Client: My target is a Roadblock/LAMTOR2 domain-containing protein from Streptomyces, and my binder is an antibody Fv.

Target sequence: MTIEPRIREELHTLRDQVRHFQGGMVASVDGMVIAHDLPDIEPDGLAALTAAAIGVAKRLTEATGQGSFEESLTRGATGYIAAYSAGRRAVLTAVASTDTNVGRLHLQARKAAERIGALVDTAPHR

Starting heavy chain (HC) and light chain (LC): VH: EVQLQQSGPELVQPGASVKISCKTSGYRQTYHRVHWVKQSHGKSLEWIGGINMNDGITSYKQSFKDKATLTVDKSSSTAYMELNSLTSEDSAVYYCATEGLMYWGQGTLVTVSA VL: DILLTQSPAILSVSPGERVSFSCRASQSVDENLHWFQQRINGSPRLLIEYADDLESGIPSRFSGSGSGTDFTLTINSVESEDIADYYCQQNEEYPWTFGSGTKLEIK

In silico complex, binder last:
């Protein structure tokens, strides 16, 4: 049984739960897209950029003694890009406008990432 | 700006099927989800399920899995709900809604005659 | 399934009075509790999102509060146009569920 439809359902749920949500994506830590809900953003490009950014963020948490990477938030002029560890092998990326309640985004996205991580970590490789 | 237009009322016989449409407008691209809600005469609102306009992935309340079938036509921005094997208990107003439950259609009355 | 229990079933008040509607969830829904108004022959109308976020265009006499399992919708000074049924709804988990509603009557 493939996990992609279940992961897409999580992205759709997140869209319903977070006002001003613009899109979401789940990719492997190596930058390979697993599932996405991105209307205006090319998923492969975003996945590659996110993997690189998280690689740097992991080194920042290590260099400062802050422990394992968990999440990051990048604020642009018109919106946010947030990334959340989803188990050992995946990352959930969410895009939302600056009108988003960031606390609510984090709350809902962390729960989604936990469920997605469980799906990805228990899925057979191959 | 976002608007939902539902198909008109249906009078049907027991055992028949009916297909209700919900045309959405006001979106640049069709990534929104459409939810369906049943309201029986005299009251309760009951979530039936939801469907993503882009990929057709559905979520259903368990009690509706064998009663309702949700589909989409992305090219016309229209969501559909088909109700099968109708009984008098299916007589209700059926709503579509989007952006969670922020925008609602006008409702479609389904009456299953005795 | 998360059961939402609304009380009372009917509220009968005079114009200008303050009224409160109660919604209790059978398990925590965090802040994913929303309030709707439905006038006779109308579609439901979203009033309050996320327990306490007043929707644009809704009069400021409406407010919401609560988190977890206990939630309240309040109309500070009831007006005749507020005659309607009021529902709470949760989207914390599928299936999404509604309360049974509270009917507001004006004396």
């Amino acid at each position: 049984m493939t996990i992609e439809p279940r992961i897409r359902e999580e992205l759709h749920t997140l869209r319903d739960q977070v006002r001003h949500f613009q899109g979401g994506m789940v990719a492997s830590v190596d930058g390979m897209v697993i599932a996405h809900d991105l209307p205006d953003i090319e998923p492969d490009g975003l996945a590659a950029l996110t993997a690189a950014a998280i690689g740097v963020a992991k080194r920042l948490t290590e260099a400062t003694g802050q422990g394992s990477f968990e999440e990051s938030l990048t604020r642009g002029a018109t919106g946010y890009i947030a990334a959340y560890s989803a188990g050992r092998r995946a990352v959930l990326t969410a895009v939302a406008s600056t009108d988003t309640n960031v606390g609510r985004l984090h709350l809902q996205a962390r729960k989604a990432a936990e469920r997605i991580g469980a799906l990805v970590d228990t899925a057979p490789h191959r | 700006e976002v608007q939902l237009q539902q198909s008109g009322p249906e009078l049907v016989q027991p055992g028949a099927s009916v297909k209700i449409s919900c045309k959405t407008s006001g979106y640049r691209q069709t990534y929104h989800r459409v939810h369906w809600v049943k309201q029986s005469h005299g009251k309760s609102l009951e979530w039936i399920g939801g469907i993503n306009m882009n990929d057709g992935i559905t979520s259903y309340k368990q009690s509706f899995k064998d009663k309702a079938t949700l589909t989409v036509d992305k090219s016309s921005s229209t969501a559909y709900m088909e109700l099968n094997s109708l009984t008098s208990e299916d007589s209700a107003v059926y709503y579509c809604a989007t952006e969670g439950l922020m925008y609602w259609g006008q409702g479609t009355l389904v009456t299953v005659s005795a | 399934d998360i059961l939402l229990t609304q009380s009372p079933a009917i509220l009968s008040v005079s114009p200008g009075e303050r009224v409160s509607f109660s919604c209790r969830a059978s398990q925590s829904v965090d802040e994913n509790l929303h309030w709707f108004q439905q006038r006779i022959n109308g579609s439901p109308r979203l009033l309050i999102e996320y327990a306490d976020d007043l929707e644009s265009g809704i009069p400021s006499r409406f407010s919401g509060s609560g988190s977890g399992t206990d939630f309240t919708l309040t109309i500070n000074s009831v007006e005749s146009e507020d005659i309607a049924d009021y529902y709470c709804q949760q989207n914390e988990e599928y299936p999404w569920t509604f309360g049974s509603g509270t009917k507001l009557e004006i004396k």

How does the design sit?

Consultant: All structures and binding changes here come from computer assessment of predicted interfaces, not from measurement. Numbering is sequential along each chain, and residues without HC or LC belong to the target.

The Fv covers a helix bearing Arg8, Glu9, His12, Asp16 and Gln17, and the following loop at Arg19. HC loops lie over His12, while both chains meet Asp16. Acidic LC residues face Arg104 and Lys111 on another helix.

Client: What does HC Gln29→Ile do in CDR-H1?

Consultant: The glutamine only grazes Asp40. The modelled interface is essentially unchanged, so the parent sequence, the best design so far, stays. Isoleucine finds no lasting contact, and although HC Tyr31 gains hydrogen bonds to Arg15 and Asp40, they bring no clear benefit.

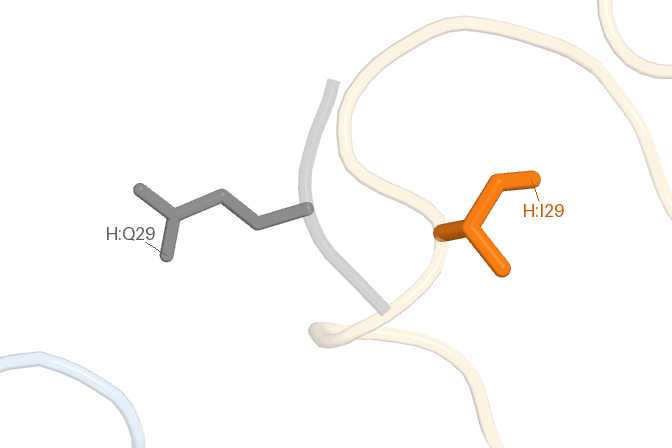
HC Gln29→Ile, with no target residue near enough to draw; close-ups show old side chains in gray, new ones in orange and target residues in blue. The close-ups each come from a single predicted structure, whose polar contacts are dashed; some don't hold up in repeat predictions, and the text doesn't count them.

Client: And HC Arg33→Tyr, in the same loop?

Consultant: The arginine lies against His12 and forms a salt bridge with Asp16. The modelled interface deteriorates sharply, and the mutation is dropped. No reliable pose emerges, so the new contacts are unknown, but a neutral ring probably cannot replace the positive charge beside Asp16.

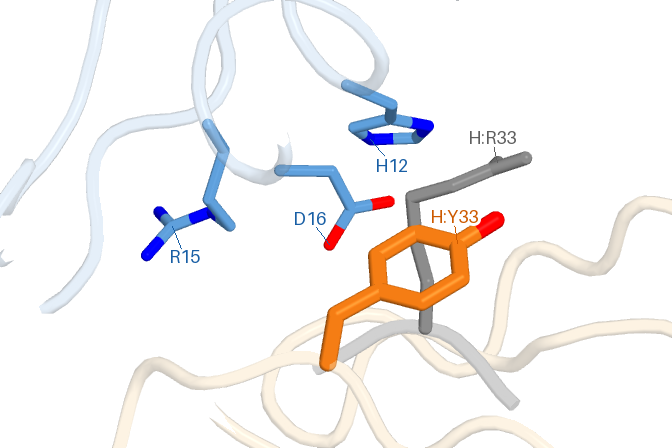
HC Arg33→Tyr with target His12, Arg15 and Asp16.

Client: How about HC Met102→Leu in CDR-H3?

Consultant: Methionine rests against Arg19. This mutation is expected to enhance affinity and joins the parent sequence. Leucine keeps the contact, and HC Glu99 now touches Arg15. Arginine has a hydrocarbon stem, which a more compact, less flexible partner may suit better.

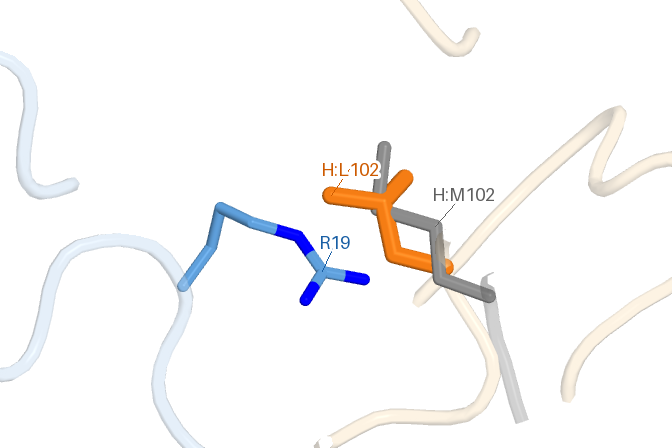
HC Met102→Leu with target Arg19.

Client: What about HC Ile57→Leu in CDR-H2?

Consultant: Isoleucine sits against Arg8 and His12. The modelled interface improves, and leucine is carried forward. It touches both residues plus Glu9, while HC Asp55 gains contact with Arg8. Branching farther from the backbone probably lets it spread across the helix face.

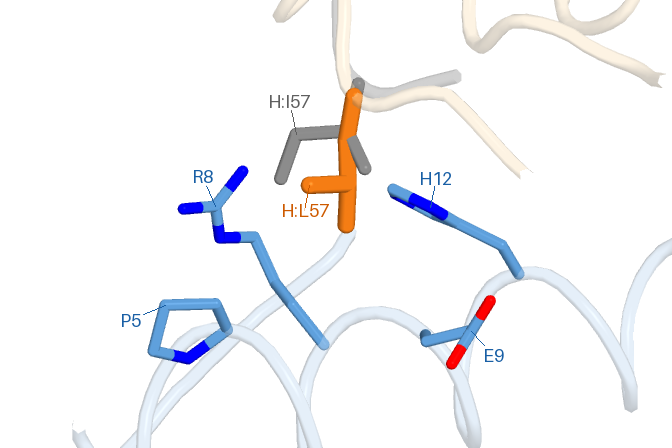
HC Ile57→Leu with target Pro5, Arg8, Glu9 and His12.

Client: Suppose I combine HC His32→Asp with LC Trp96→Asn?

Consultant: The histidine, in CDR-H1, touches Arg15 and Pro39, and the tryptophan, in CDR-L3, covers Asp16. The pair is expected to reduce affinity greatly and is discarded. Neither replacement holds a contact, and HC His35 and HC Glu99 lose packing against Asp16, despite new LC hydrogen bonds nearby. Trading rings for small polar groups likely loosens the fit, though their separate costs are unknown.

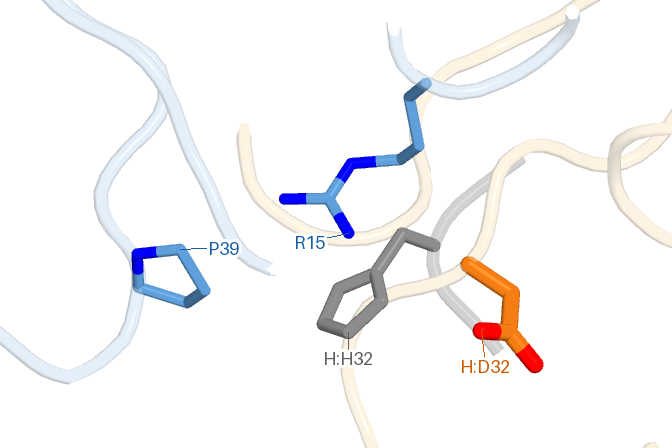
HC His32→Asp with target Arg15 and Pro39.

Client: What happens with HC Leu102→Pro?

Consultant: The leucine contacts Arg19. Predicted affinity holds level, so leucine stays. Proline also reaches Arg19, while LC Tyr94 loses its hydrogen bond to Thr13. That fits the idea that a compact nonpolar side chain is enough here.

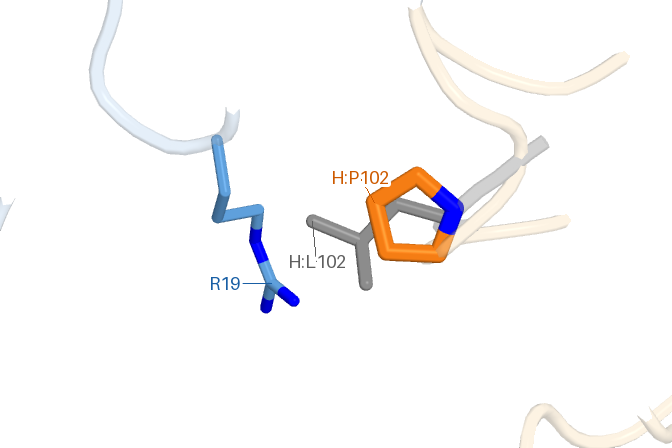
HC Leu102→Pro with target Arg19.

Client: And HC Gly100→Leu together with LC Tyr50→Phe?

Consultant: The glycine's backbone, in CDR-H3, hydrogen-bonds to Asp16. The tyrosine, in CDR-L2, bonds to the backbone of Gln17 and Arg19 and leans on Gln17 and Arg104. The modelled interface is about the same, and neither mutation is kept. Leucine retains the backbone bond and adds packing against Asp16, Gln17 and Arg19. Phenylalanine keeps the ring contacts but lacks the hydroxyl for bonding. Gains and losses may cancel, or both may be small.

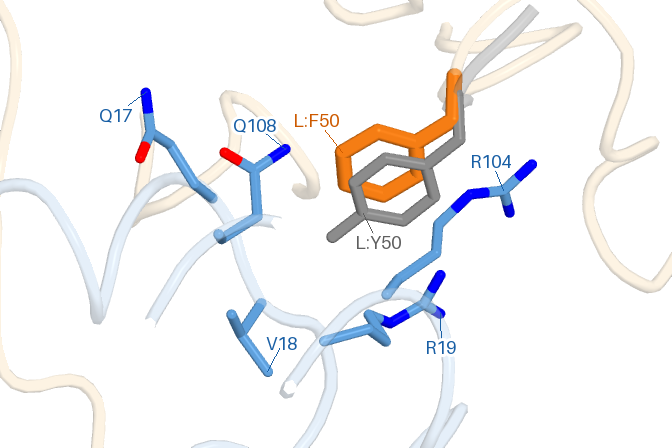
LC Tyr50→Phe with target Gln17, Val18, Arg19, Arg104 and Gln108.

Client: What does LC Asp53→Val do in CDR-L2?

Consultant: Aspartate forms a salt bridge with Arg104. Little change in affinity is expected, and the parent sequence stands. Valine only brushes Arg104, so the bridge seems dispensable, perhaps because LC Glu31 also pairs with that arginine.

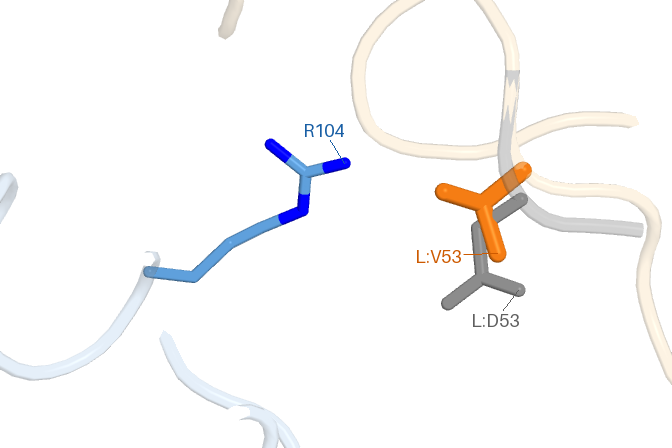
LC Asp53→Val with target Arg104.

Client: Then what about LC Glu31→Leu in CDR-L1?

Consultant: That glutamate is the other charged partner of Arg104. The modelled interface neither improves nor deteriorates appreciably, so glutamate remains. Leucine gives up the bridge for a faint touch on Leu107. Either acid may suffice alone, or water may weaken both bridges.

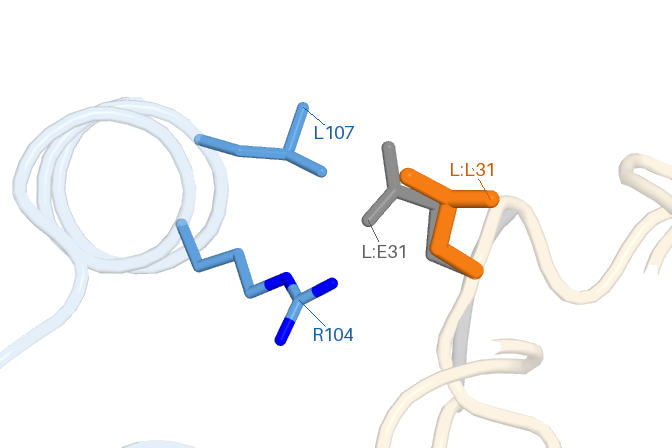
LC Glu31→Leu with target Arg104 and Leu107.

Client: How does HC Asp55→Leu fare in CDR-H2?

Consultant: The aspartate makes a salt bridge with Arg8 and a hydrogen bond with His12. This variant is expected to reduce affinity severely and is set aside. Its pose is too uncertain to describe, but leucine can make neither polar interaction, which plausibly explains the loss.

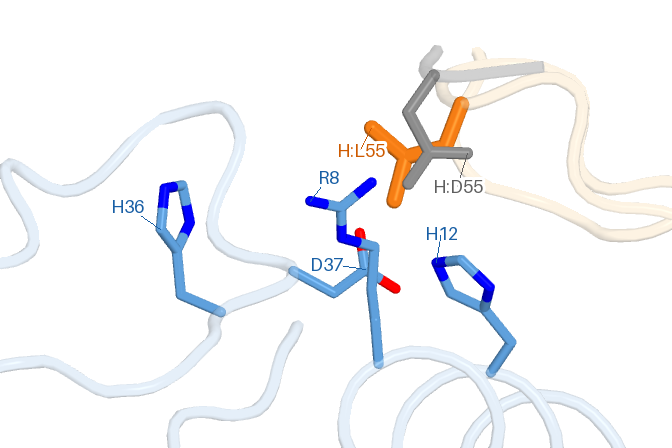
HC Asp55→Leu with target Arg8, His12, His36 and Asp37.

Client: And LC Asp30→Glu in CDR-L1?

Consultant: Aspartate pairs with the charge of Lys111. Predicted affinity is similar, so the mutation is not adopted. Glutamate makes the same salt bridge, and the flexible lysine presumably accommodates either length.

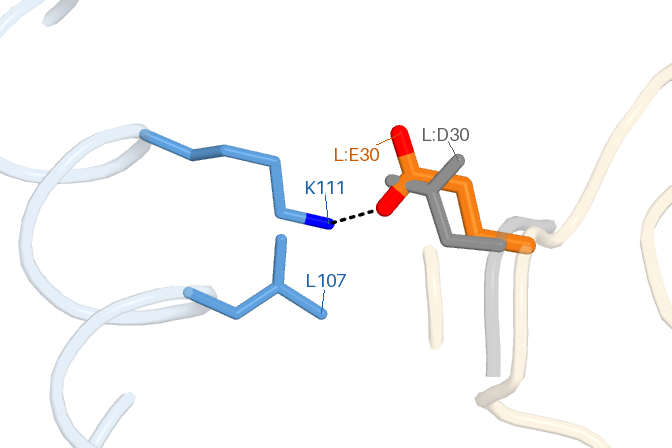
LC Asp30→Glu with target Leu107 and Lys111.

Client: What if HC His35→Tyr accompanies LC Asp30→Tyr?

Consultant: The histidine, in CDR-H1, touches and hydrogen-bonds to Asp16, while the aspartate bridges to Lys111. The modelled interface deteriorates markedly, and both mutations are dropped. HC Tyr35 still bonds to Asp16, but LC Tyr30 merely rests against Lys111. Several HC contacts shift, with packing lost at Arg8 and Arg15. Crowding near Asp16, the missing charge, or both could be responsible.

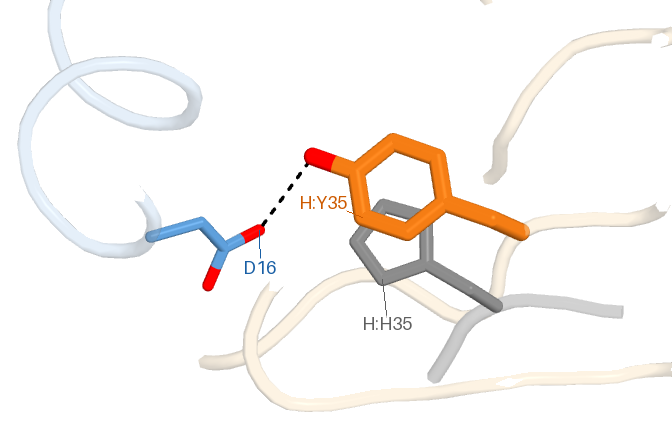
HC His35→Tyr with target Asp16.

Client: How about HC Asn54→Asp in CDR-H2?

Consultant: Asparagine just skims Pro39. The modelled interface is largely unaffected, and the parent sequence is retained. The new carboxylate lies near the similarly charged Asp37, but any repulsion seems mild at this edge of the site.

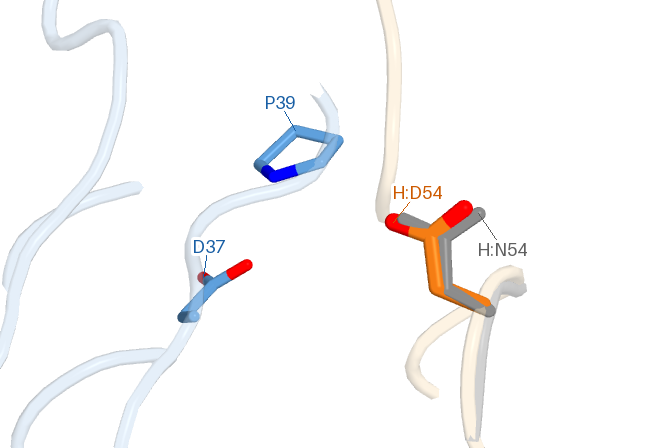
HC Asn54→Asp with target Asp37 and Pro39.

Client: And HC Asn52→His with LC Asp30→Asn?

Consultant: The asparagine, in CDR-H2, touches and hydrogen-bonds to His12, and the aspartate pairs with Lys111. Together the mutations are expected to reduce affinity, so they are left out. HC His52 keeps both interactions, but LC Asn30 hardly reaches Lys111. CDR-H1 gains contacts around Asp37 and Asp40 while losing packing against Arg15. Either the bulkier ring or the lost salt bridge might account for the decline.

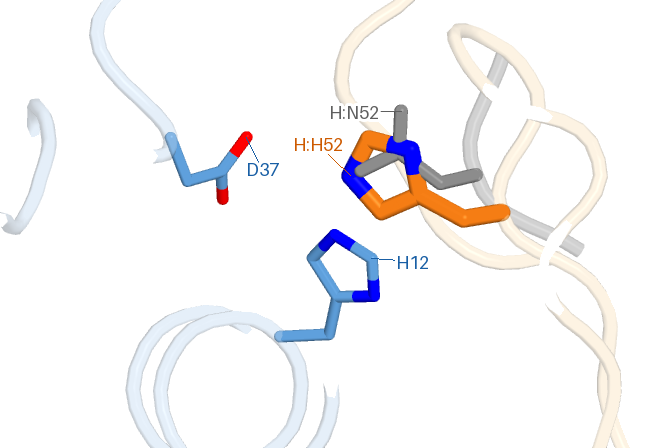
HC Asn52→His with target His12 and Asp37.

Client: What about HC Asn54→Gly with LC Asn32→Gln?

Consultant: HC Asn54 skims Pro39, and LC Asn32, in CDR-L1, hydrogen-bonds to Gln108. The modelled interface improves, and both mutations enter the parent sequence. Glycine has no persistent contact, while the longer glutamine lies against Gln108 and bonds to the backbone of Gln17. HC Arg33 gains a salt bridge with Glu9, though some HC packing is lost. Glutamine may help by spanning both helices and glycine by relaxing its loop, but the credit cannot be divided.

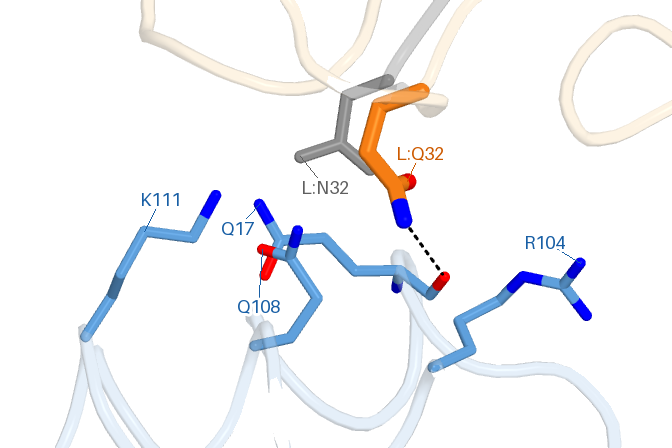
LC Asn32→Gln with target Gln17, Arg104, Gln108 and Lys111.

Client: What does LC Tyr50→Phe do on its own?

Consultant: Tyrosine now lies against Gln17, Arg19 and Arg104, still bonding to the target backbone. Affinity is expected to stay much the same, and tyrosine remains. Phenylalanine preserves that packing without the hydrogen bonds, although HC Leu102 slips off Arg19. The hydroxyl apparently adds little.

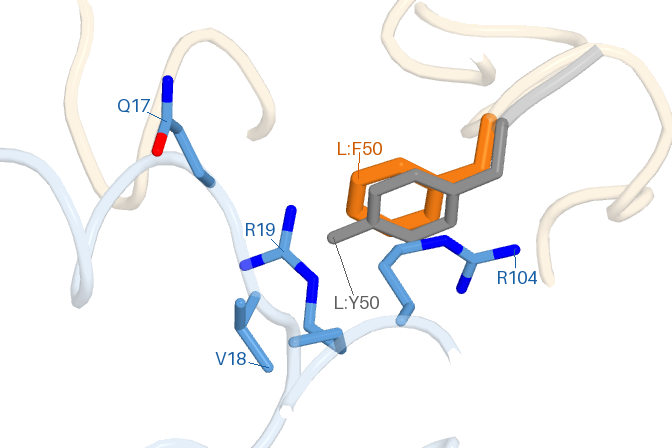
LC Tyr50→Phe with target Gln17, Val18, Arg19 and Arg104.

Client: And LC Tyr50→Ile?

Consultant: It replaces the same ring, with the same packing and backbone bonds. The modelled interface deteriorates substantially, so the parent sequence stays. Isoleucine reaches only Arg104, and LC Gln32 and LC Asn91 lose their bonds to the backbone of Gln17 and Asp16, respectively. Since phenylalanine is tolerated, a broad, flat ring seems to be what supports this region.

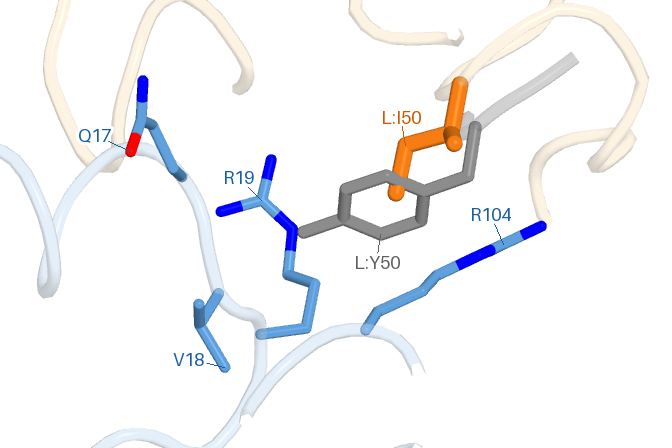
LC Tyr50→Ile with target Gln17, Val18, Arg19 and Arg104.

Client: Which design comes out best overall?

Consultant: The one carrying HC Asn54→Gly, HC Ile57→Leu, HC Met102→Leu and LC Asn32→Gln. Its interface is confidently predicted, and it is expected to enhance affinity greatly over the start.

Final sequences: VH: EVQLQQSGPELVQPGASVKISCKTSGYRQTYHRVHWVKQSHGKSLEWIGGINMGDGLTSYKQSFKDKATLTVDKSSSTAYMELNSLTSEDSAVYYCATEGLLYWGQGTLVTVSA VL: DILLTQSPAILSVSPGERVSFSCRASQSVDEQLHWFQQRINGSPRLLIEYADDLESGIPSRFSGSGSGTDFTLTINSVESEDIADYYCQQNEEYPWTFGSGTKLEIK

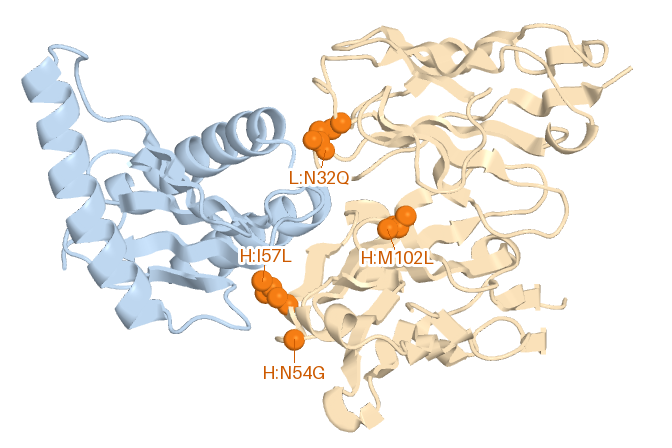
The whole final complex, with the target pale blue, the binder pale orange and side chains that differ from the start as orange spheres.

Client: So what does this target want from a binder?

Consultant: The predictions favor matched charges along the helix from Arg8 to Asp16: HC Arg33 facing Glu9 and Asp16, and HC Asp55 facing Arg8 and His12. They favor leucine at HC 57 across that helix, leucine or proline at HC 102 against Arg19, and an aromatic ring at LC 50 among Gln17, Arg19 and Arg104.

On evidence from paired mutations only, they also favor HC Gly54 with LC Gln32, and keeping HC His32, HC His35, HC Asn52, LC Trp96 and an acid at LC 30 facing Lys111. HC 29 looks permissive, and either acid facing Arg104 can go individually.

Avoid hydrophobic replacements for HC Arg33 or HC Asp55, removing the ring at LC 50, and assuming that every salt bridge or hydrogen bond matters equally.